Engineer: The binder covers a helical, strongly acidic surface on a pterin-binding domain-containing protein from Arthrobacter.

The target sequence is MTNGDLQKIRVAAADKEDVEFELDRAELILKEAVTEALSHGEDIEVVAEVAELPLDDVAKLAGRTADPGPILPL

The starting nanobody, numbered sequentially along its chain, is QVQLVESGGGLVQAGGSLTLSCVASGRPLSSYSMGWFRQAPGKEREFVAAITRLGGRTNYADSVKGRFTISRDDAKNTVYLQMNSLKPEETAVYYCAATSGSRHLWNPEYYDYWGQGTQVTVSS

Folding the sequences together gives this model.
Amino acid sequence: MTNGDLQKIRVAAADKEDVEFELDRAELILKEAVTEALSHGEDIEVVAEVAELPLDDVAKLAGRTADPGPILPL
Amino acid sequence: QVQLVESGGGLVQAGGSLTLSCVASGRPLSSYSMGWFRQAPGKEREFVAAITRLGGRTNYADSVKGRFTISRDDAKNTVYLQMNSLKPEETAVYYCAATSGSRHLWNPEYYDYWGQGTQVTVSS
């Protein structure tokens, strides 16, 4: 294994981390927008549909046990 | 295994500043992405800030953006949280956390190692 091989690995790992960071940033923005909408009284099911998120994930962001009614369909 | 110890908490007046430190031992901090979380009485633990392992990229909860700064000094095995313009509602126990992963750094469930916490009290 050469120094060039290790340097290519280091660059690729850093580039991968940068893409992962940008995805995390977008996910955090989405999570915060969902949380704000829920605090304004928006329907959990509507928020989940608009956000393209599983209903269970949106219910967790609401900070309480979801109503035992319908769960996100398969 | 890495052990994390927070310090720098205390009593501060609203509008004041504090710097929290988290010292890692047992493993190099450079192996981890790091996060700060906080928990007020009767509330769930919430995300405050994270810093990535390799590139030092930072992300913040919207409620603290522009007032808090996370940083790391891998040579000192220490991560910091500079907190400015503190508000009474930021009274909480602040936790430092570490993960070898690079995704979901805002989610406490993805962190493997946790400090004991340091109390921050902001009086009005």

How do they meet?

Analyst: The binder's CDR2 loop lies around target Glu17 and Phe21, while CDR3 covers the target from Glu20 to Lys31. All structures and binding effects here are model predictions, not experimental findings. Each candidate is compared with the parent sequence, the best design so far.

Engineer: Changes always refer to the binder. What does Trp106Met do in CDR3?

Analyst: Predicted affinity decreases. Tryptophan rests against target Asp24, Glu27, Leu28 and Lys31, whereas the methionine candidate has no reliable pose. A flexible chain may be a poor substitute for a broad ring.

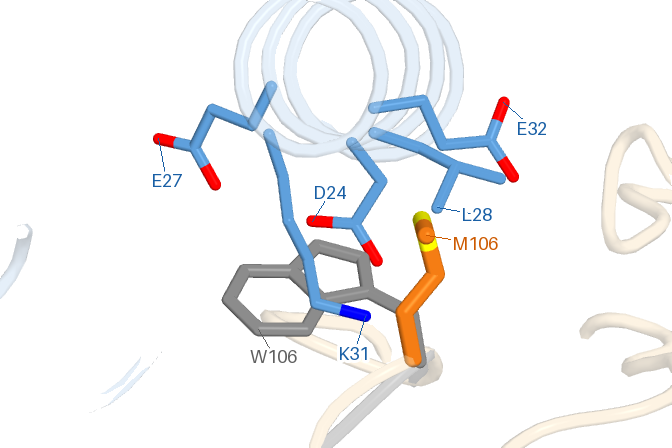
Trp106Met laid onto the earlier pose near target Asp24, Glu27, Leu28 and Lys31, with the old side chain gray, the new orange and target residues blue. These views use one predicted model apiece and draw its polar contacts as dashes; the discussion ignores those that don't recur across predictions.

Engineer: And Leu54Arg with Arg103Asp?

Analyst: The pair is disfavored by the calculation, and its placement is uncertain. In the parent sequence, Leu54 touches target Ala13 and Glu17, and Arg103 forms salt bridges with target Asp24 and Glu27. Aspartate could repel those acids, though either change may be responsible.

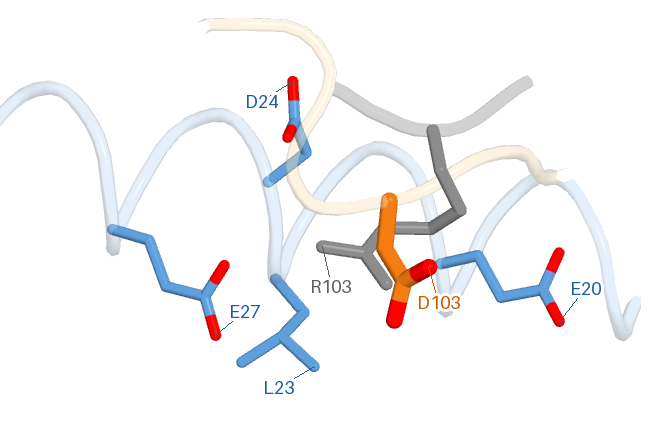
Arg103Asp beside target Glu20, Leu23, Asp24 and Glu27.

Engineer: What about Gly55Val in CDR2 with Asn107Asp in CDR3?

Analyst: This candidate is superior by the score and becomes the parent sequence. Valine keeps glycine's backbone hydrogen bond to target Glu17 and adds nonpolar contact with target Ala14. Residue 107 makes no lasting target contact in either form. The added packing is a plausible cause, but the changes are not separated.

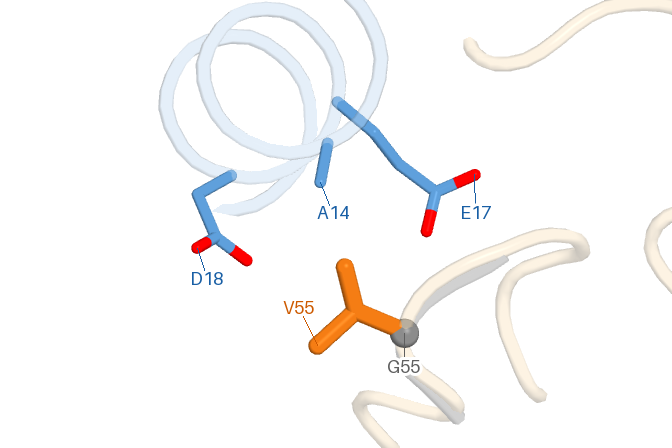
Gly55Val near target Ala14, Glu17 and Asp18, with the old binder laid onto the new pose.

Engineer: How does Val55Ile compare?

Analyst: Predicted affinity is essentially unchanged, so valine stays. Isoleucine retains the backbone bond and Ala14 contact while also leaning on target Glu17 and Asp18. Extra hydrocarbon against charged residues apparently adds little.

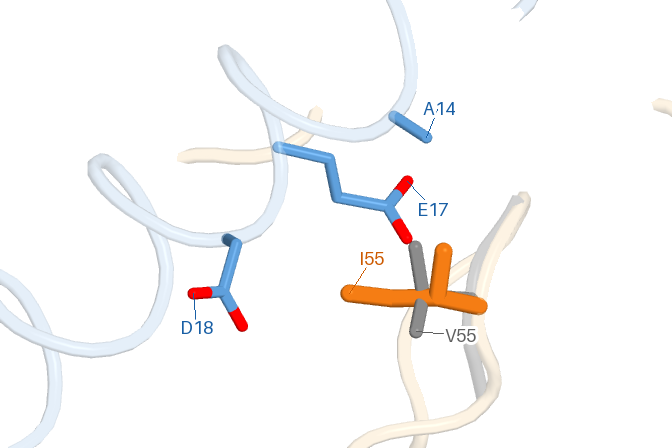
Val55Ile beside target Ala14, Glu17 and Asp18.

Engineer: Take Arg57Met, Ser102Lys and Glu109Asp together.

Analyst: They are predicted to destabilize the complex greatly, and no dependable pose emerges. Methionine cannot reproduce Arg57's salt bridges to target Asp18 and Glu22, and lysine replaces a small serine that hydrogen-bonds to target Glu20. Glu109 has no persistent target contact. Individual contributions are unresolved.

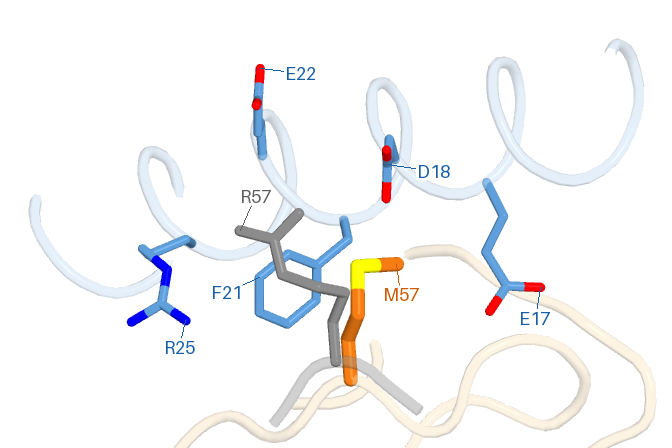
Arg57Met among target Asp18, Phe21, Glu22 and Arg25.

Engineer: What happens with Thr52Ser in CDR2?

Analyst: It is inferior by the score. Serine preserves the hydrogen bond to target Glu17 but, lacking threonine's methyl group, loses contact with target Phe21. That loss may outweigh new contacts from binder Val55 to target Glu17 and from binder Thr58's backbone to target Arg25.

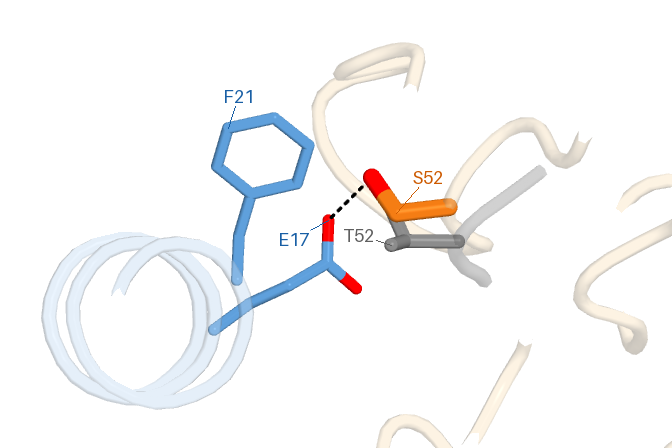
Thr52Ser next to target Glu17 and Phe21.

Engineer: How do Asn59Tyr, Arg103Thr and His104Asn fare?

Analyst: Predicted affinity decreases sharply, and the binder cannot be placed with confidence. In the parent sequence, Asn59 touches target Phe21 and His104's backbone bonds to target Asp24. Threonine lacks the charge for Arg103's salt bridges, a possible cause, though the other changes could contribute.

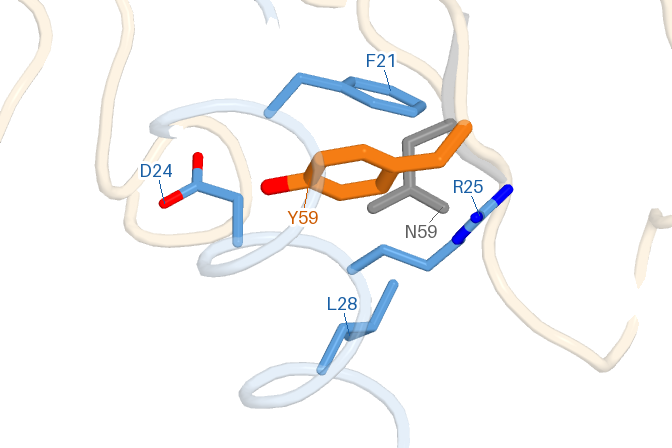
Asn59Tyr laid onto the earlier pose near target Phe21, Asp24, Arg25 and Leu28.

Engineer: And Arg53Asp, Arg57Ile and Ser102His?

Analyst: The calculation strongly disfavors them, leaving the pose uncertain. Arg53's backbone bonds to target Glu17, so aspartate would bring like charges close. Isoleucine removes Arg57's ability to form salt bridges, and histidine adds bulk beside target Glu20. Any of these could matter.

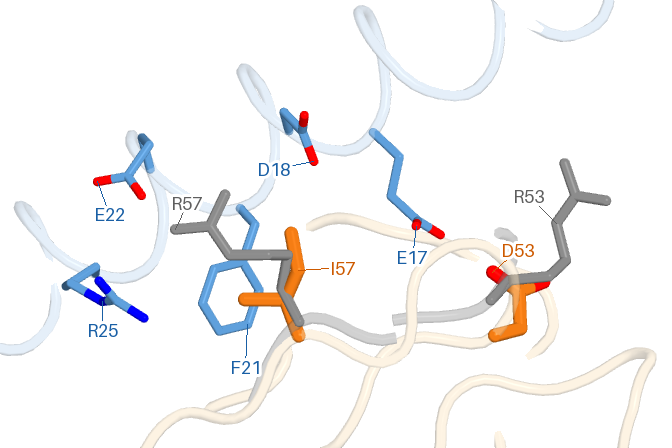
Arg57Ile and Arg53Asp near target Glu17, Asp18, Phe21 and Glu22.

Engineer: What does Arg103Met do alone?

Analyst: It is predicted to destabilize the complex. Methionine still lies against target Glu20 and Leu23, but the salt bridges to Asp24 and Glu27 disappear. A new hydrogen bond from binder His104 to target Glu27 does not compensate, suggesting that arginine's charge matters beyond its packing.

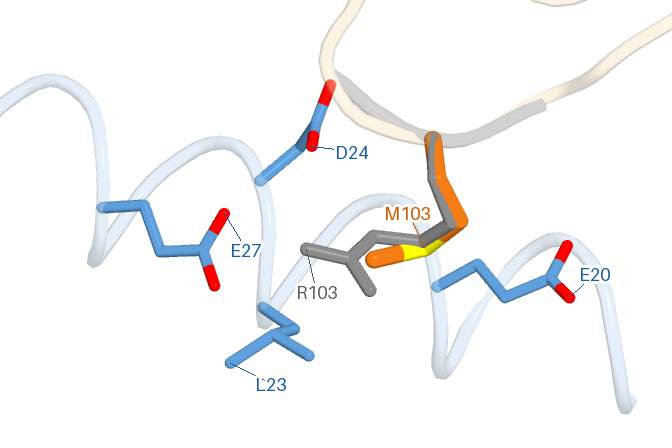
Arg103Met beside target Glu20, Leu23, Asp24 and Glu27.

Engineer: And Ser102Tyr alone?

Analyst: By the score, it is far inferior. Serine's hydrogen bond to target Glu20 gives way to simple contact, even as binder Val55 and Arg103 gain packing with target Glu17 and Asp24, respectively. Tyrosine probably holds its hydroxyl too far out to reproduce that bond.

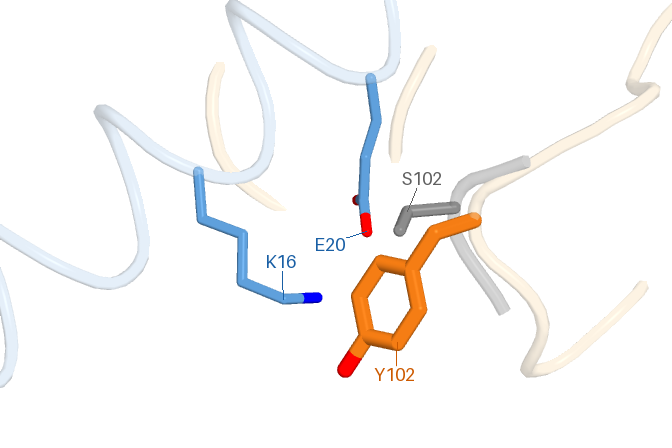
Ser102Tyr near target Lys16 and Glu20.

Engineer: What is the result of Trp106Tyr?

Analyst: Predicted affinity increases, and tyrosine joins the parent sequence. It gives up contact with target Lys31 but stays against Asp24, Glu27 and Leu28, and adds a hydrogen bond to Glu27. A ring bearing a hydroxyl seems to suit this mixed acidic and nonpolar patch.

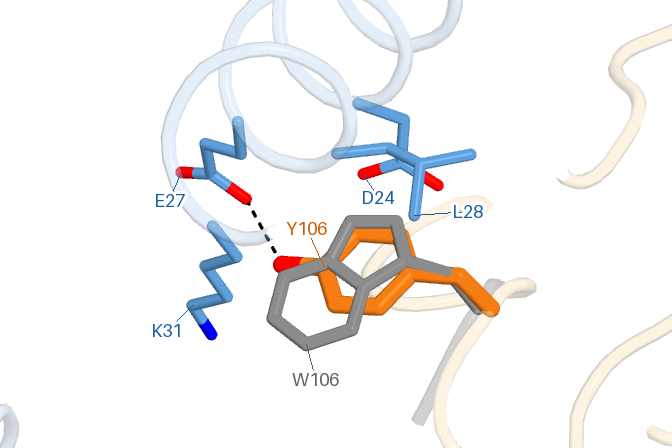
Trp106Tyr among target Asp24, Glu27, Leu28 and Lys31.

Engineer: Consider Thr52Asp with Leu105Ile.

Analyst: This pair is heavily disfavored by the calculation and yields no trustworthy pose. Aspartate would face target Glu17, threonine's hydrogen-bond partner, with a like charge. Isoleucine branches close to the backbone that Leu105 uses to bond to target Asp24. Repulsion or a disturbed loop could be responsible.

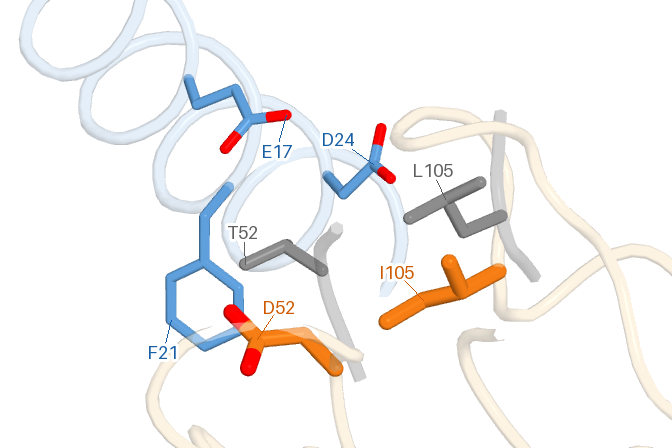
Thr52Asp and Leu105Ile near target Glu17, Phe21 and Asp24.

Engineer: What about Arg53Asp with Leu105Phe?

Analyst: A large destabilization of the complex is predicted, with the binder's position unresolved. Both original residues bond through their backbones, to target Glu17 and Asp24 respectively, so lost side-chain contacts offer no explanation. Added negative charge or ring bulk might interfere.

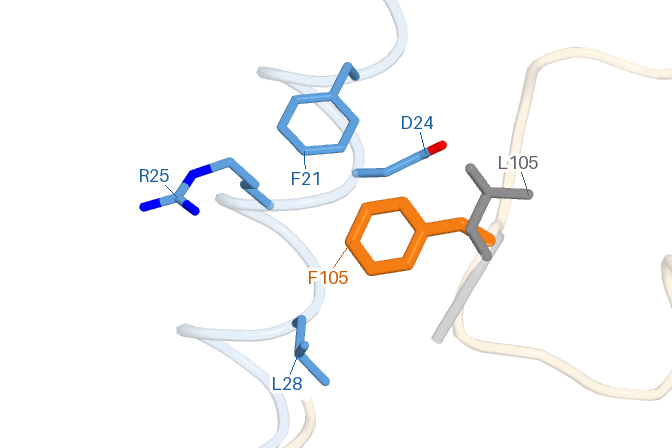
Leu105Phe near target Phe21, Asp24, Arg25 and Leu28.

Engineer: How do Arg103Lys, Leu105Lys and Tyr106Gly compare?

Analyst: They are much inferior by the score, with no reliable binding arrangement. Glycine removes the ring covering target Leu28 and the hydroxyl available to Glu27. Lysine keeps the charge at 103 but alters its geometry, and adds charge at 105. Positive charge alone apparently cannot sustain this interface.

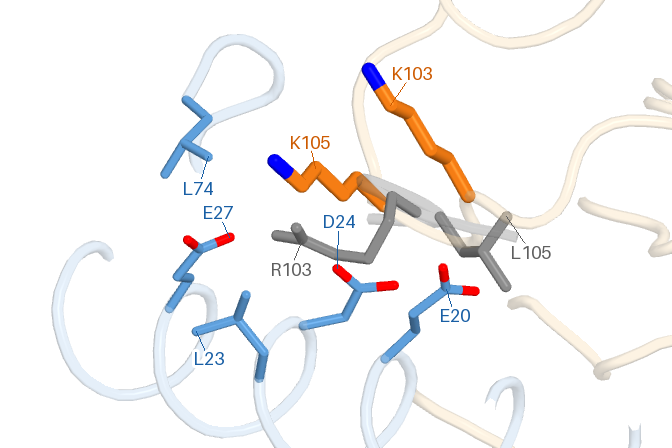
Arg103Lys and Leu105Lys near target Glu20, Leu23, Asp24 and Glu27.

Engineer: And Thr52Asn, Asn59Leu and Ser100Asp?

Analyst: The calculation favors this candidate, and all these changes enter the parent sequence. Leucine extends position 59's contact from target Phe21 to Arg25 and Leu28. Asn52 keeps the hydrogen bond to target Glu17 but loses Phe21, while residue 100 has no steady target contact either way. Leucine's broader nonpolar coverage may offset that loss, though no candidate isolates it.

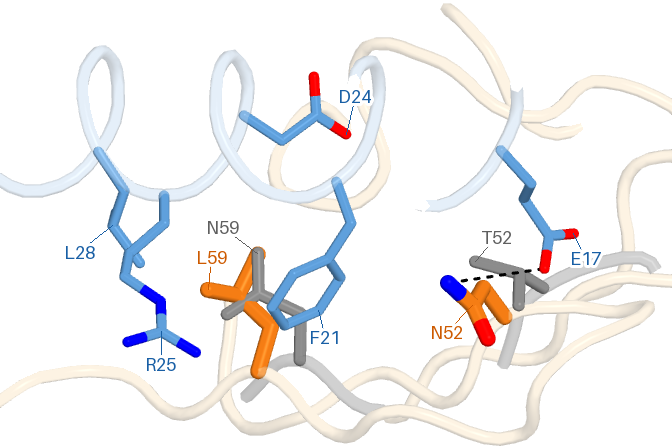
Asn59Leu and Thr52Asn near target Glu17, Phe21, Arg25 and Leu28.

Engineer: What follows from Asn52Arg with Arg57Asn?

Analyst: Predicted affinity decreases. Arg52 gains a salt bridge to target Asp18 and contact with Phe21, but loses the Glu17 hydrogen bond. Asn57 keeps only Phe21, giving up the bridges to Asp18 and Glu22. Binder Arg53 and Leu54 lose their backbone bonds to Glu17, although Arg53 gains a salt bridge there. Moving the charge seems to unsettle CDR2.

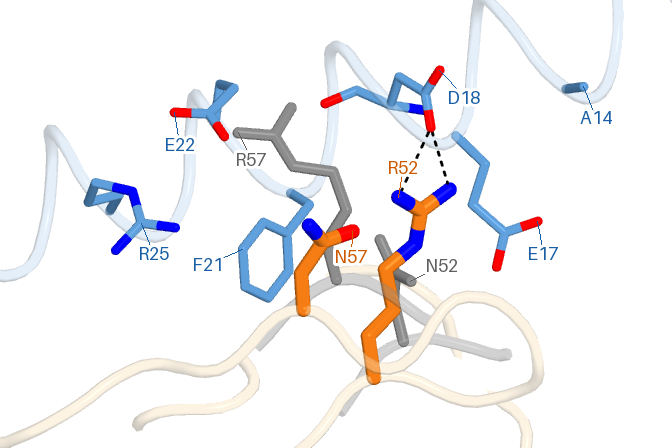
Asn52Arg and Arg57Asn among target Glu17, Asp18, Phe21 and Glu22.

Engineer: What does Tyr106Gln do?

Analyst: It is disfavored by the calculation. Glutamine touches only target Leu28, losing the Asp24 contact and both the packing and hydrogen bond with Glu27. Like methionine, it suggests that this position benefits from a ring.

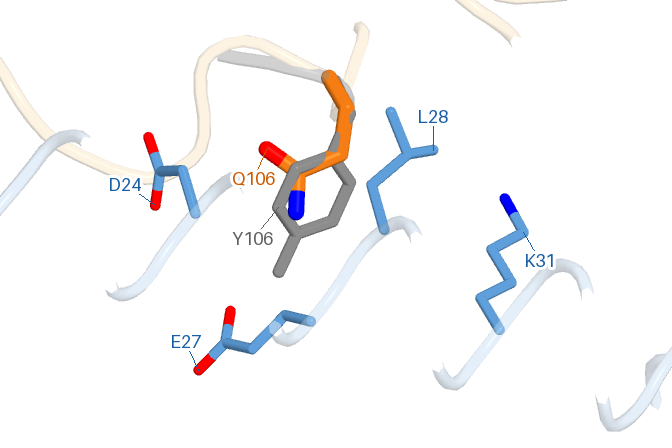
Tyr106Gln beside target Asp24, Glu27, Leu28 and Lys31.

Engineer: Which design is best overall?

Analyst: The one carrying Thr52Asn, Gly55Val, Asn59Leu, Ser100Asp, Trp106Tyr and Asn107Asp. It is far superior to the start by the score, with a confidently predicted interface.

Its sequence is QVQLVESGGGLVQAGGSLTLSCVASGRPLSSYSMGWFRQAPGKEREFVAAINRLVGRTLYADSVKGRFTISRDDAKNTVYLQMNSLKPEETAVYYCAATDGSRHLYDPEYYDYWGQGTQVTVSS

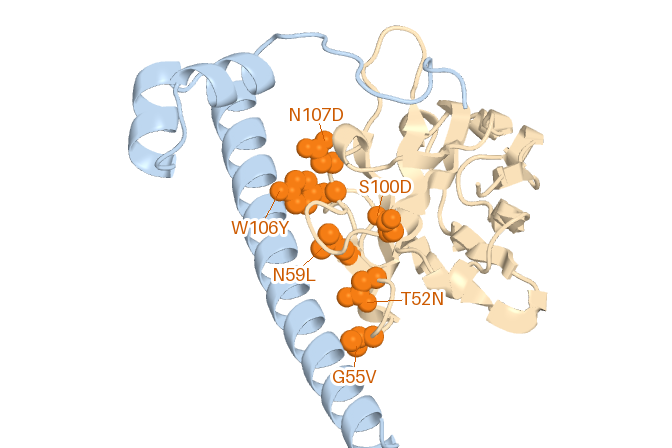
The whole final complex, with the target pale blue, the binder pale orange and side chains differing from the start as orange spheres.

Engineer: What does this target want from a binder?

Analyst: The predictions favor precisely placed partners for its acids. Binder Arg103 pairs with target Asp24 and Glu27, Arg57 with Asp18 and Glu22, and a small Ser102 with Glu20. A neutral hydrogen-bond donor at binder position 52 and the backbone of residues 53 to 55 hold target Glu17, while the backbone of 104 and 105 holds Asp24.

Tyrosine is favored at binder position 106, covering target Leu28 and bonding to Glu27. Val55 against target Ala14 and Leu59 across Phe21, Arg25 and Leu28 add nonpolar coverage, although their support comes from combined changes.

The predictions argue against losing the charge at 103 or the ring at 106, and against bulk at 102. Less directly, they discourage replacing Arg57 or Leu105, or placing aspartate against the target's acids.